Side-chain swaps in an antibody Fv modelled against YebG

The surface that the starting Fv covered on YebG, a bacterial DNA damage-inducible protein, had two parts: a strand with its flanking loops, and a helical face where acidic side chains lay among hydrophobic ones. All structures and binding effects described here were computed, and none was measured.

Target sequence: MAVEVKYVVVRNGEEKMTFASKKEADAYDKMLDLADNLGEWLQQAPLALDEEQRDTLSFFLAEHKEMLTHILRGGAPQQADAKAAKPKGEKKAAAKAEGASEKQAA

Starting Fv: VH: EVKLVESGGGLVKPGGSLKLSCAASGFLFKYNDMSWIRQTPEKRLEWVATIYPYNGNIYYPDSVKGRFTISKDNARNTLYLQMSSLRSGDTALYYCTRRRIMRDYDVVWGQGTTVTVSS VL: DVLMTQTPLSLPVSLGDQASISCRSSQSLLNESGVAQLEWYLQKPGQSPKLLIYKASERFSGVPDRFSGSGSGTDFTLKISRVEAEDLGVYYCFQRSISSNTFGSGTKLEIK

Modelled complex:
């Protein structure tokens, strides 16, 4: 006998997706919140985006918020799997902190 | 314009296999719920398979589970249905459908591709 | 699996009549949020099905207000207040969830 626990993300009364863990479900739910907020904000952009295009862009940005944040801090975008050497810790806090590798530039 | 075009249907004998394709255009395919739905000669509509974006969850009804496999290629904006162990009851017009992830009542249907399973 | 029983299977009408189509599910279609996961579709000859109603009672964009959906838990009704020629075709109810989806058998709306 097995008990399965599933976490369902629900938005506006619609079941969107099922996850095996609460952490994954919460992360997805937060990503959808971010996408909704971005979509609302993008209505102010001086672009002729139709609703489909705006939703797609909002979801892309929300799904990739870590890369977006990196770019907002002055970093250059990078492909997944790229083997480019990390910018070494140019004078940054020299610890092995991941961080705030703020000094990465294109 | 959002568009779905199915292909790969044809005549096949019982026990045979067939792979359907659905080419999508006018939207970024990877962010949408994709499904196959079929319509029998008696005009019954039957859900066949769904694949979800993000985590890739896949669901089938019991009637096709173990015989059909839904898959997708996001780079080519193409949905697939691999069918095996086909039976006469699988004869139908197979539709590809998509629901928009943020607005899942926004559903688009293709025109369908016909699969006939006959001796 | 959820069974969807749709009645009648054929509904002959005169133009201008009110029409009523029933759909019954073998189990409640309310999700944990109390929302009914039921849709209504119209398929006109030679076309793919088109969404009319979602969440049991919400009209999809562009659907005339002569279409209305109602119902609770297991019993659902689609009404057309004044049938027009463009409304002729086959109507399907549809139960929807993440992992299981079921259509009703269809109701053909046709001229007497």
């Amino acid at each position: 006998m097995a008990v399965e626990v599933k976490y369902v993300v629900v938005r506006n009364g619609e079941e969107k997706m099922t996850f095996a863990s609460k952490k994954e479900a919460d992360a997805y739910d937060k990503m959808l919140d971010l996408a909704d907020n971005l979509g609302e904000w993008l209505q102010q952009a001086p672009l002729a985006l139709d609703e489909e295009q705006r939703d797609t862009l909002s979801f892309f940005l929300a799904e990739h918020k870590e890369m977006l944040t990196h770019i907002l801090r002055g970093g250059a975008p990078q492909q997944a799997d790229a083997k480019a050497a990390k910018p070494k810790g140019e004078k940054k806090a020299a610890a092995k902190a991941e961080g705030a590798s703020e000094k990465q530039a294109a | 314009e959002v568009k779905l075009v199915e292909s790969g249907g044809g005549l096949v004998k019982p026990g045979g296999s067939l792979k359907l394709s659905c080419a999508a255009s006018g939207f970024l395919f990877k962010y949408n719920d994709m499904s196959w739905i079929r319509q029998t000669p008696e005009k019954r509509l039957e859900w066949v398979a769904t694949i979800y974006p993000y985590n890739g969850n896949i669901y089938y009804p019991d009637s096709v589970k173990g015989r059909f496999t839904i898959s997708k290629d996001n780079a080519r904006n193409t949905l697939y249905l691999q069918m095996s162990s086909l039976r006469s009851g699988d004869t139908a017009l197979y539709y590809c459908t998509r629901r928009r992830i943020m607005r899942d009542y926004d559903v688009v249907w293709g025109q369908g591709t016909t699969v006939t399973v006959s001796s | 699996d959820v069974l969807m029983t749709q009645t009648p299977l054929s509904l002959p009408v005169s133009l201008g009549d009110q029409a009523s189509i029933s759909c019954r599910s073998s189990q409640s279609l309310l999700n944990e949020s109390g929302v009914a996961q039921l849709e209504w579709y119209l398929q006109k000859p030679g076309q793919s099905p088109k969404l009319l109603i979602y969440k049991a009672s919400e009209r999809f964009s562009g659907v005339p207000d002569r279409f209305s959906g109602s119902g609770s838990g297991t019993d659902f009704t689609l009404k057309i207040s004044r049938v027009e020629a463009e409304d002729l075709g086959v109507y399907y109810c549809f139960q929807r969830s993440i992992s299981s989806n079921t259509f009703g058998s269809g109701t053909k709306l046709e001229i007497k």

Numbering runs sequentially along each chain. The prefixes H: and L: mark the binder's heavy and light chains, and unprefixed residues belong to the target. Each variant was made from, and compared with, the best design up to that point, called the parent.

(1) If tested, L:Q37->F would be expected to come out behind the parent. The CDR-L1 glutamine had only grazed G13, E14 and E15, whereas phenylalanine packed against them. The binder shifted, however, losing the H:Y31 hydrogen bond to E63 and the packing of H:P53 on M17 and H:M102 on D36. A bulky ring on this polar stretch seemed to cost more elsewhere than it gained locally.

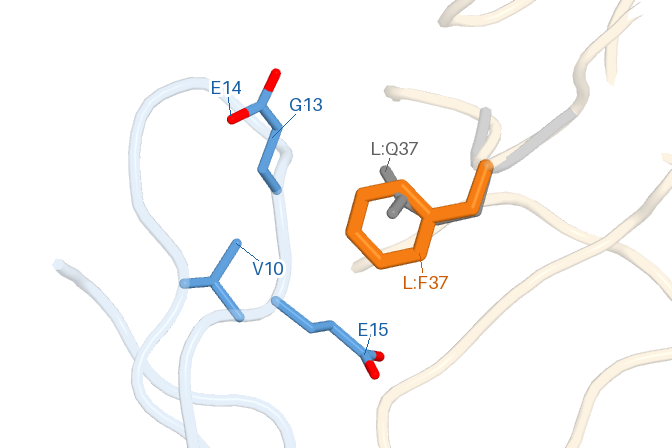
L:Q37->F near G13, E14 and E15, with the old side chain gray, the new one orange and target residues blue. Here and below, any dashes link polar atoms that lie close in one sampled model; some don't hold up in repeat predictions, and the text doesn't count them.

(2) Predicted binding after H:Y54->Q was greatly reduced. In CDR-H2, the tyrosine had lain against a hydrophobic cluster of M17, F19, Y28 and M31. Glutamine kept M17 and Y28 but no longer reached F19 or M31, and a new hydrogen bond from H:Y59 to T18 did not compensate. A flexible, polar amide was probably a poor substitute for a broad ring here.

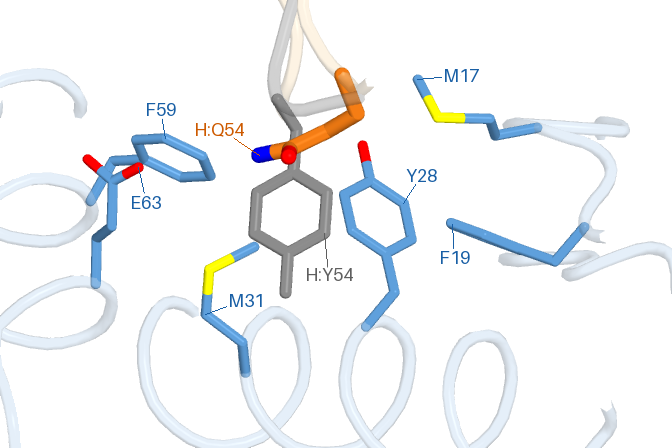
H:Y54->Q beside M17, F19, Y28 and M31.

(3) The H:Y31->E variant was predicted to bind worse. This CDR-H1 tyrosine had packed on T56, F59 and F60 and hydrogen-bonded to E63. Glutamate retained only the F59 contact and put a negative charge near E63, so lost packing and repulsion probably both contributed.

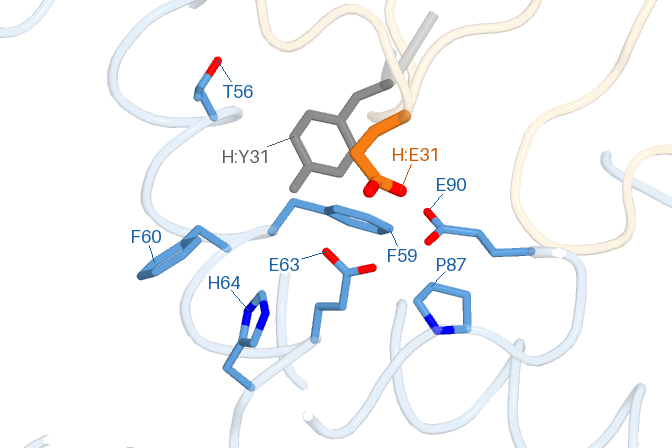
H:Y31->E with T56, F59, F60 and E63.

(4) In a test, L:K55->Y would be expected to trail the parent. The CDR-L2 lysine had hydrogen-bonded to the N12 backbone and packed on E14, while tyrosine merely brushed N12. The binder moved, bringing H:D33 close to both K16 and the like-charged E14, and H:Y31, H:P53 and H:Y54 each lost some packing. A flexible cation appeared to suit this acidic edge better than a ring.

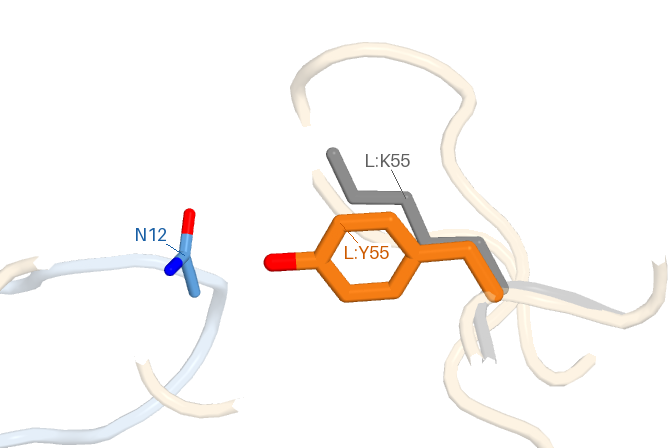
L:K55->Y next to N12.

(5) Modelled binding after H:M102->R/L:Q37->M improved. In CDR-H3, methionine had rested on A35, D36 and D55. Arginine formed salt bridges with D36 and D55 and hydrogen bonds with S58 and the A35 backbone. L:M37 made no stable contact, and the binding position changed at the expense of the L:K55 bond to N12 and the L:R96 salt bridge to E14. Charge pairing was a plausible source of the gain, although neither swap was tried alone. Both were carried forward.

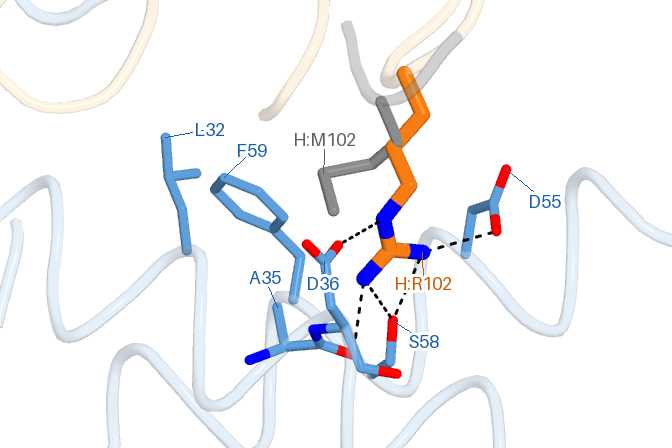
H:M102->R among A35, D36, D55 and S58.

(6) The H:F27->H/H:N55->L variant was computed to bind worse. In CDR-H1, histidine packed on E52, which phenylalanine had scarcely reached. In CDR-H2, asparagine had packed on M17 and F19 and hydrogen-bonded to the T18 backbone, but leucine kept only F19. H:P53 and H:Y54 also left M17 as the binder shifted. This variant alone could not apportion the loss between the swaps.

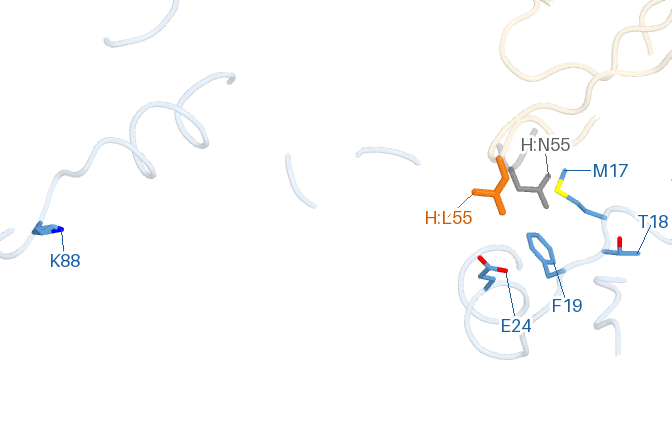
H:N55->L beside M17, T18 and F19.

(7) If tested, L:N101->S would be expected to come out level with the parent. Neither small polar residue made lasting contact with the target from this CDR-L3 position, which probably explained the indifference. The swap was not kept.

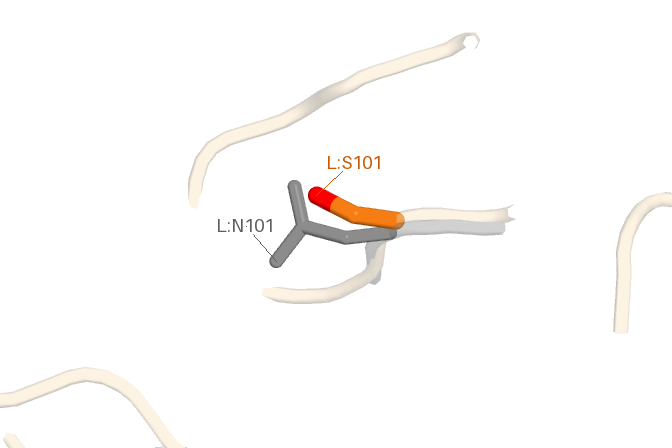
L:N101->S, with no target residue near enough to be drawn.

(8) Predicted binding after H:R102->V was reduced. Valine packed on D55 and F59 but could not replace the arginine's salt bridges to D36 and D55 or its hydrogen bonds to A35 and S58. Nearby, H:R100 exchanged its salt bridge to E51 for one to E52. The result supported the inference that this acidic site favored a long, positively charged side chain.

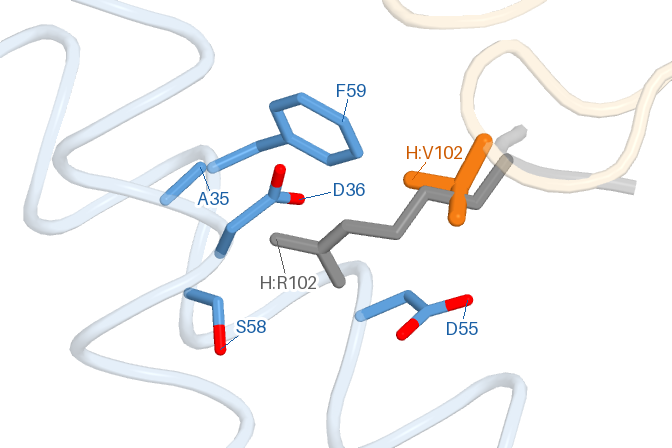
H:R102->V with A35, D36, D55, S58 and F59.

(9) The H:Y31->N variant bound worse in the model. Asparagine preserved the hydrogen bond to E63 but lost the packing on T56, F59 and F60, and the repositioned binder no longer held H:Y54 against F19. Because even a neutral residue that still bonded to E63 fell short, the ring itself seemed to matter.

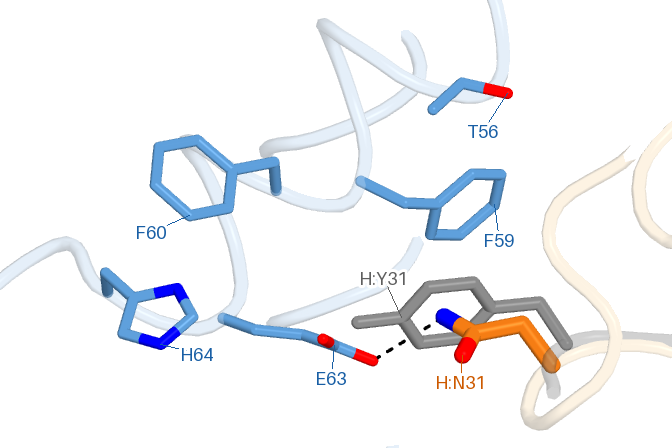
H:Y31->N facing T56, F59, F60 and E63.

(10) Tested on its own, H:N55->L would be expected to fall far behind the parent. Leucine again kept F19 while giving up M17 and the hydrogen bond to the T18 backbone. As the binder shifted, H:Y52 and H:N57 replaced H:P53 and H:Y54 on M17. The amide probably helped hold CDR-H2 in register with the target. This swap sufficed for a loss, and the milder outcome of variant 6 suggested that H:F27->H had partly offset it.

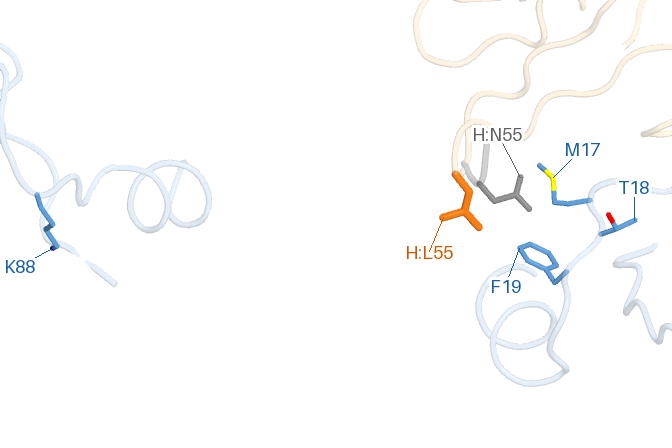
H:N55->L alongside M17, T18 and F19.

(11) Computed binding after H:F29->I improved. Neither residue made steady contact from this CDR-H1 position, but the binder settled differently. The H:I101 backbone gained a hydrogen bond to K16 and framework residue H:V2 met E52, while H:R100 lost packing on E51 and E52 and H:Y31 left F60. These mixed changes did not clearly explain the gain, which may have arisen through loop shape. The variant became the parent.

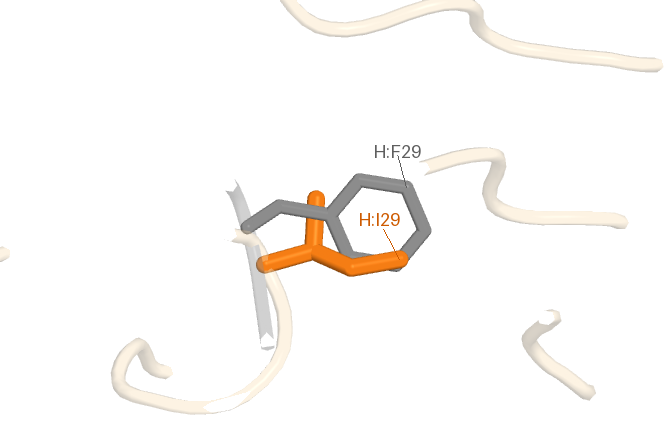
H:F29->I, with no target residue close enough to appear.

(12) The L:N31->D variant was predicted to bind worse. The CDR-L1 asparagine had hydrogen-bonded to the G13 backbone, whereas aspartate only packed there, and L:S33 lost its own contact with G13. The likely reasons were that a carboxylate cannot donate a hydrogen bond and that it added negative charge near E14.

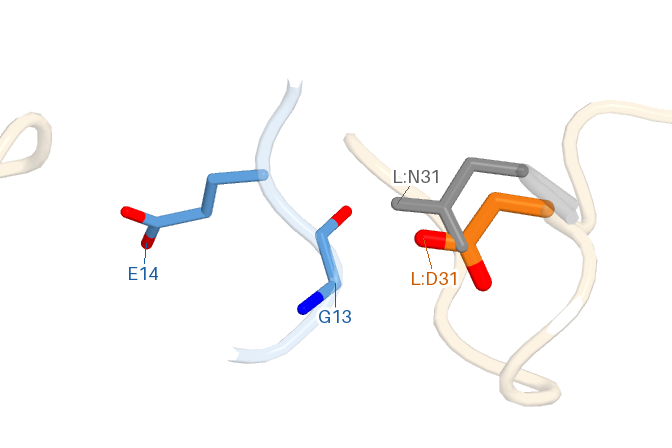
L:N31->D near G13 and E14.

(13) If tested, H:D104->S would be expected to come out ahead of the parent. The CDR-H3 aspartate had formed a salt bridge with K16 but sat close to the like-charged E14. Serine gave up the bridge and hydrogen-bonded to E14 instead. The light chain also engaged further, with L:M37 on E14, L:I98 on K16 and L:K55 again bonded to the N12 backbone. Relief of repulsion apparently outweighed the lost ion pair, and the swap was retained.

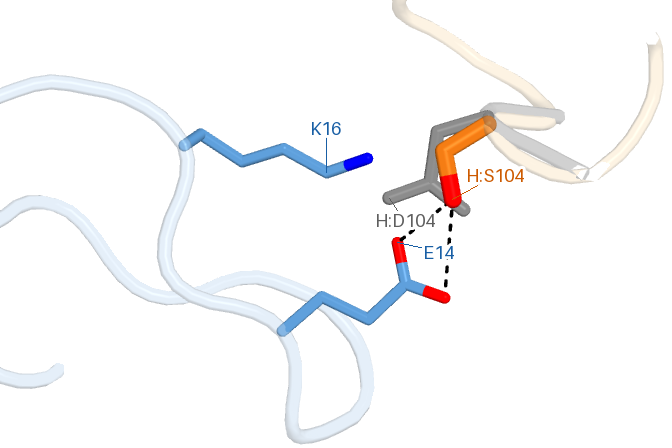
H:D104->S with E14 and K16.

(14) Modelled binding after H:R98->P was reduced. Arginine at the base of CDR-H3 had formed a salt bridge with E52, and proline made no stable contact. H:R100 switched from E51 to E52 and H:R99 paired with E14, but H:R102 lost its bond to S58. Both the missing charge and proline's constraint on the backbone may have contributed.

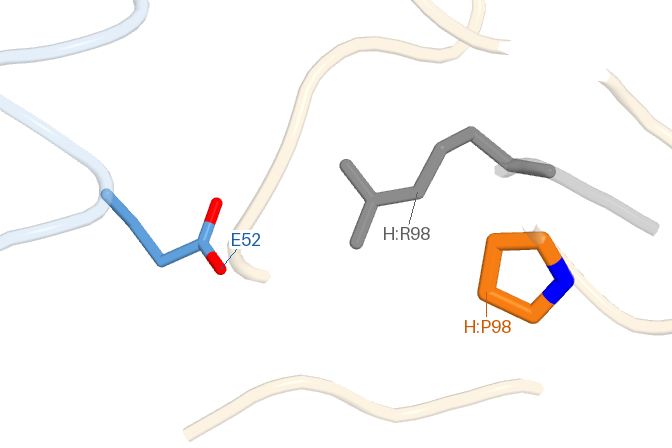
H:R98->P near E52.

(15) The L:I98->L variant was predicted to bind about as well as the parent. Although the binder moved, leucine packed on E15, K16 and M17 from CDR-L3 just as isoleucine had. The strand seemed to accept either branching pattern, and the parent was unchanged.

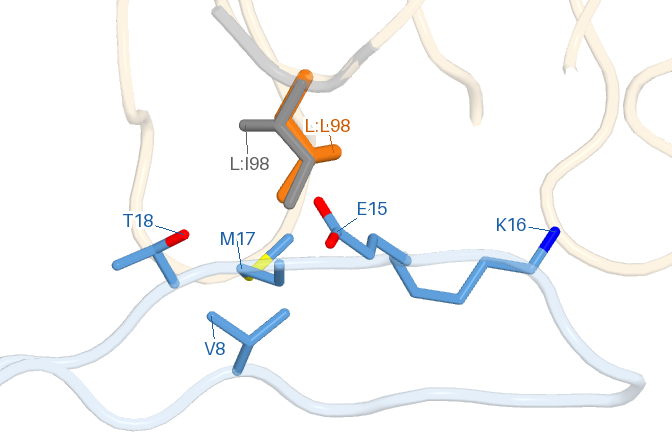
L:I98->L against E15, K16 and M17.

(16) In a test, H:Y54->F would be expected to match the parent. Phenylalanine stayed on Y28 and M31 but traded M17 and F19 for F59 and E63, while H:Y52 took up packing on M17 in the shifted complex. Set against the glutamine result, this suggested that the ring mattered more than its hydroxyl. Tyrosine was kept.

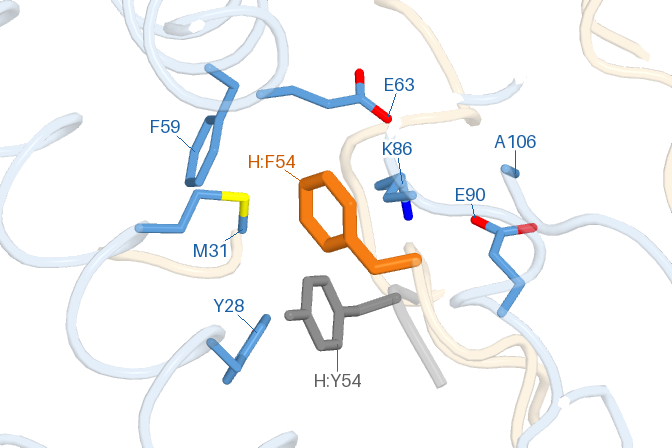
H:Y54->F among Y28, M31, F59 and E63.

(17) Predicted binding after H:Y31->G was reduced. Glycine held none of the tyrosine's contacts with T56, F59, F60 or E63. The binder also shifted, separating H:L28 from T56 and breaking a salt bridge between H:K30 and E63. Like glutamate and asparagine, glycine presumably left too much of this patch uncovered.

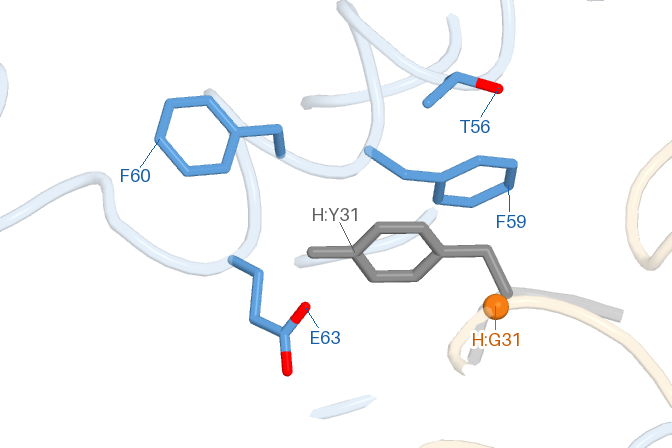
H:Y31->G opposite T56, F59, F60 and E63.

(18) The H:G56->T/H:R102->Y variant was computed to bind far worse. Threonine in CDR-H2 reached A93, where glycine had made no steady contact. Tyrosine packed on L32, A35, D36 and F59 and hydrogen-bonded to the L32 and D36 backbone, but the salt bridges to D36 and D55 were gone. In the altered pose, H:N55 lost M17 and T18, and H:Y54 lost F19. Either the missing charge or a disturbed CDR-H2 could have been responsible, since neither swap was made separately.

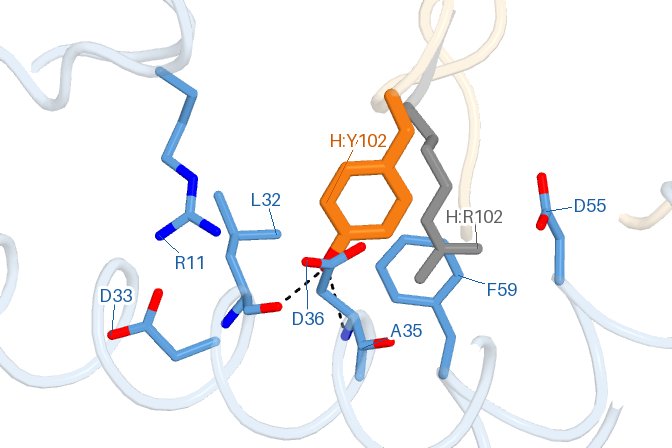
H:R102->Y with L32, A35, D36, D55 and F59.

The best design overall was variant 13, which carried H:F29->I/H:M102->R/H:D104->S/L:Q37->M. It was predicted to bind far better than the starting Fv, and its interface was modelled with confidence.

Final Fv: VH: EVKLVESGGGLVKPGGSLKLSCAASGFLIKYNDMSWIRQTPEKRLEWVATIYPYNGNIYYPDSVKGRFTISKDNARNTLYLQMSSLRSGDTALYYCTRRRIRRSYDVVWGQGTTVTVSS VL: DVLMTQTPLSLPVSLGDQASISCRSSQSLLNESGVAMLEWYLQKPGQSPKLLIYKASERFSGVPDRFSGSGSGTDFTLKISRVEAEDLGVYYCFQRSISSNTFGSGTKLEIK

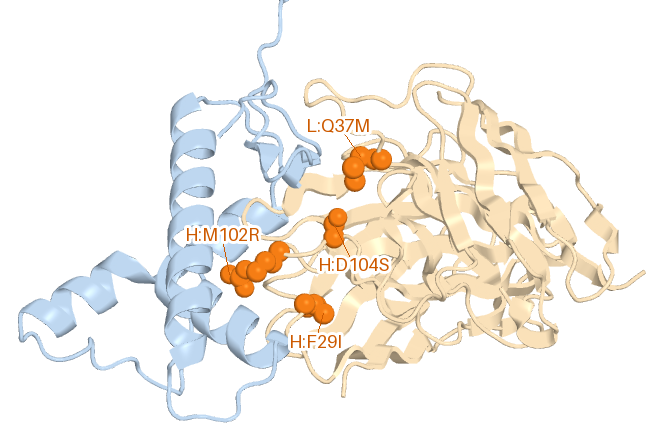
The final complex, with the target pale blue, the binder pale orange and side chains that differ from the start as orange spheres.

On the helical face, the predictions favored positive charge against D36, E51, E52 and D55, supplied by H:R98, H:R100, H:R102 and H:R103, of which only H:R98 and H:R102 were probed by swaps. They also favored aromatic cover for the hydrophobic patches: tyrosine at H:31 over T56, F59 and F60, with a hydrogen bond to E63, and tyrosine or phenylalanine at H:54 against Y28 and M31.

Along the strand and its loops, the predictions favored side chains able to donate hydrogen bonds, with H:N55 at the T18 backbone, L:N31 at G13, L:K55 at N12 and the small, neutral H:S104 at E14. Isoleucine and leucine served equally at L:98, and isoleucine was preferred to phenylalanine at H:29 despite making no direct contact. The models disfavored carboxylates near E14 or E63, aromatic rings at L:37 or L:55, leucine at H:55, and swaps that removed the rings at H:31 and H:54 or the charges at H:98 and H:102.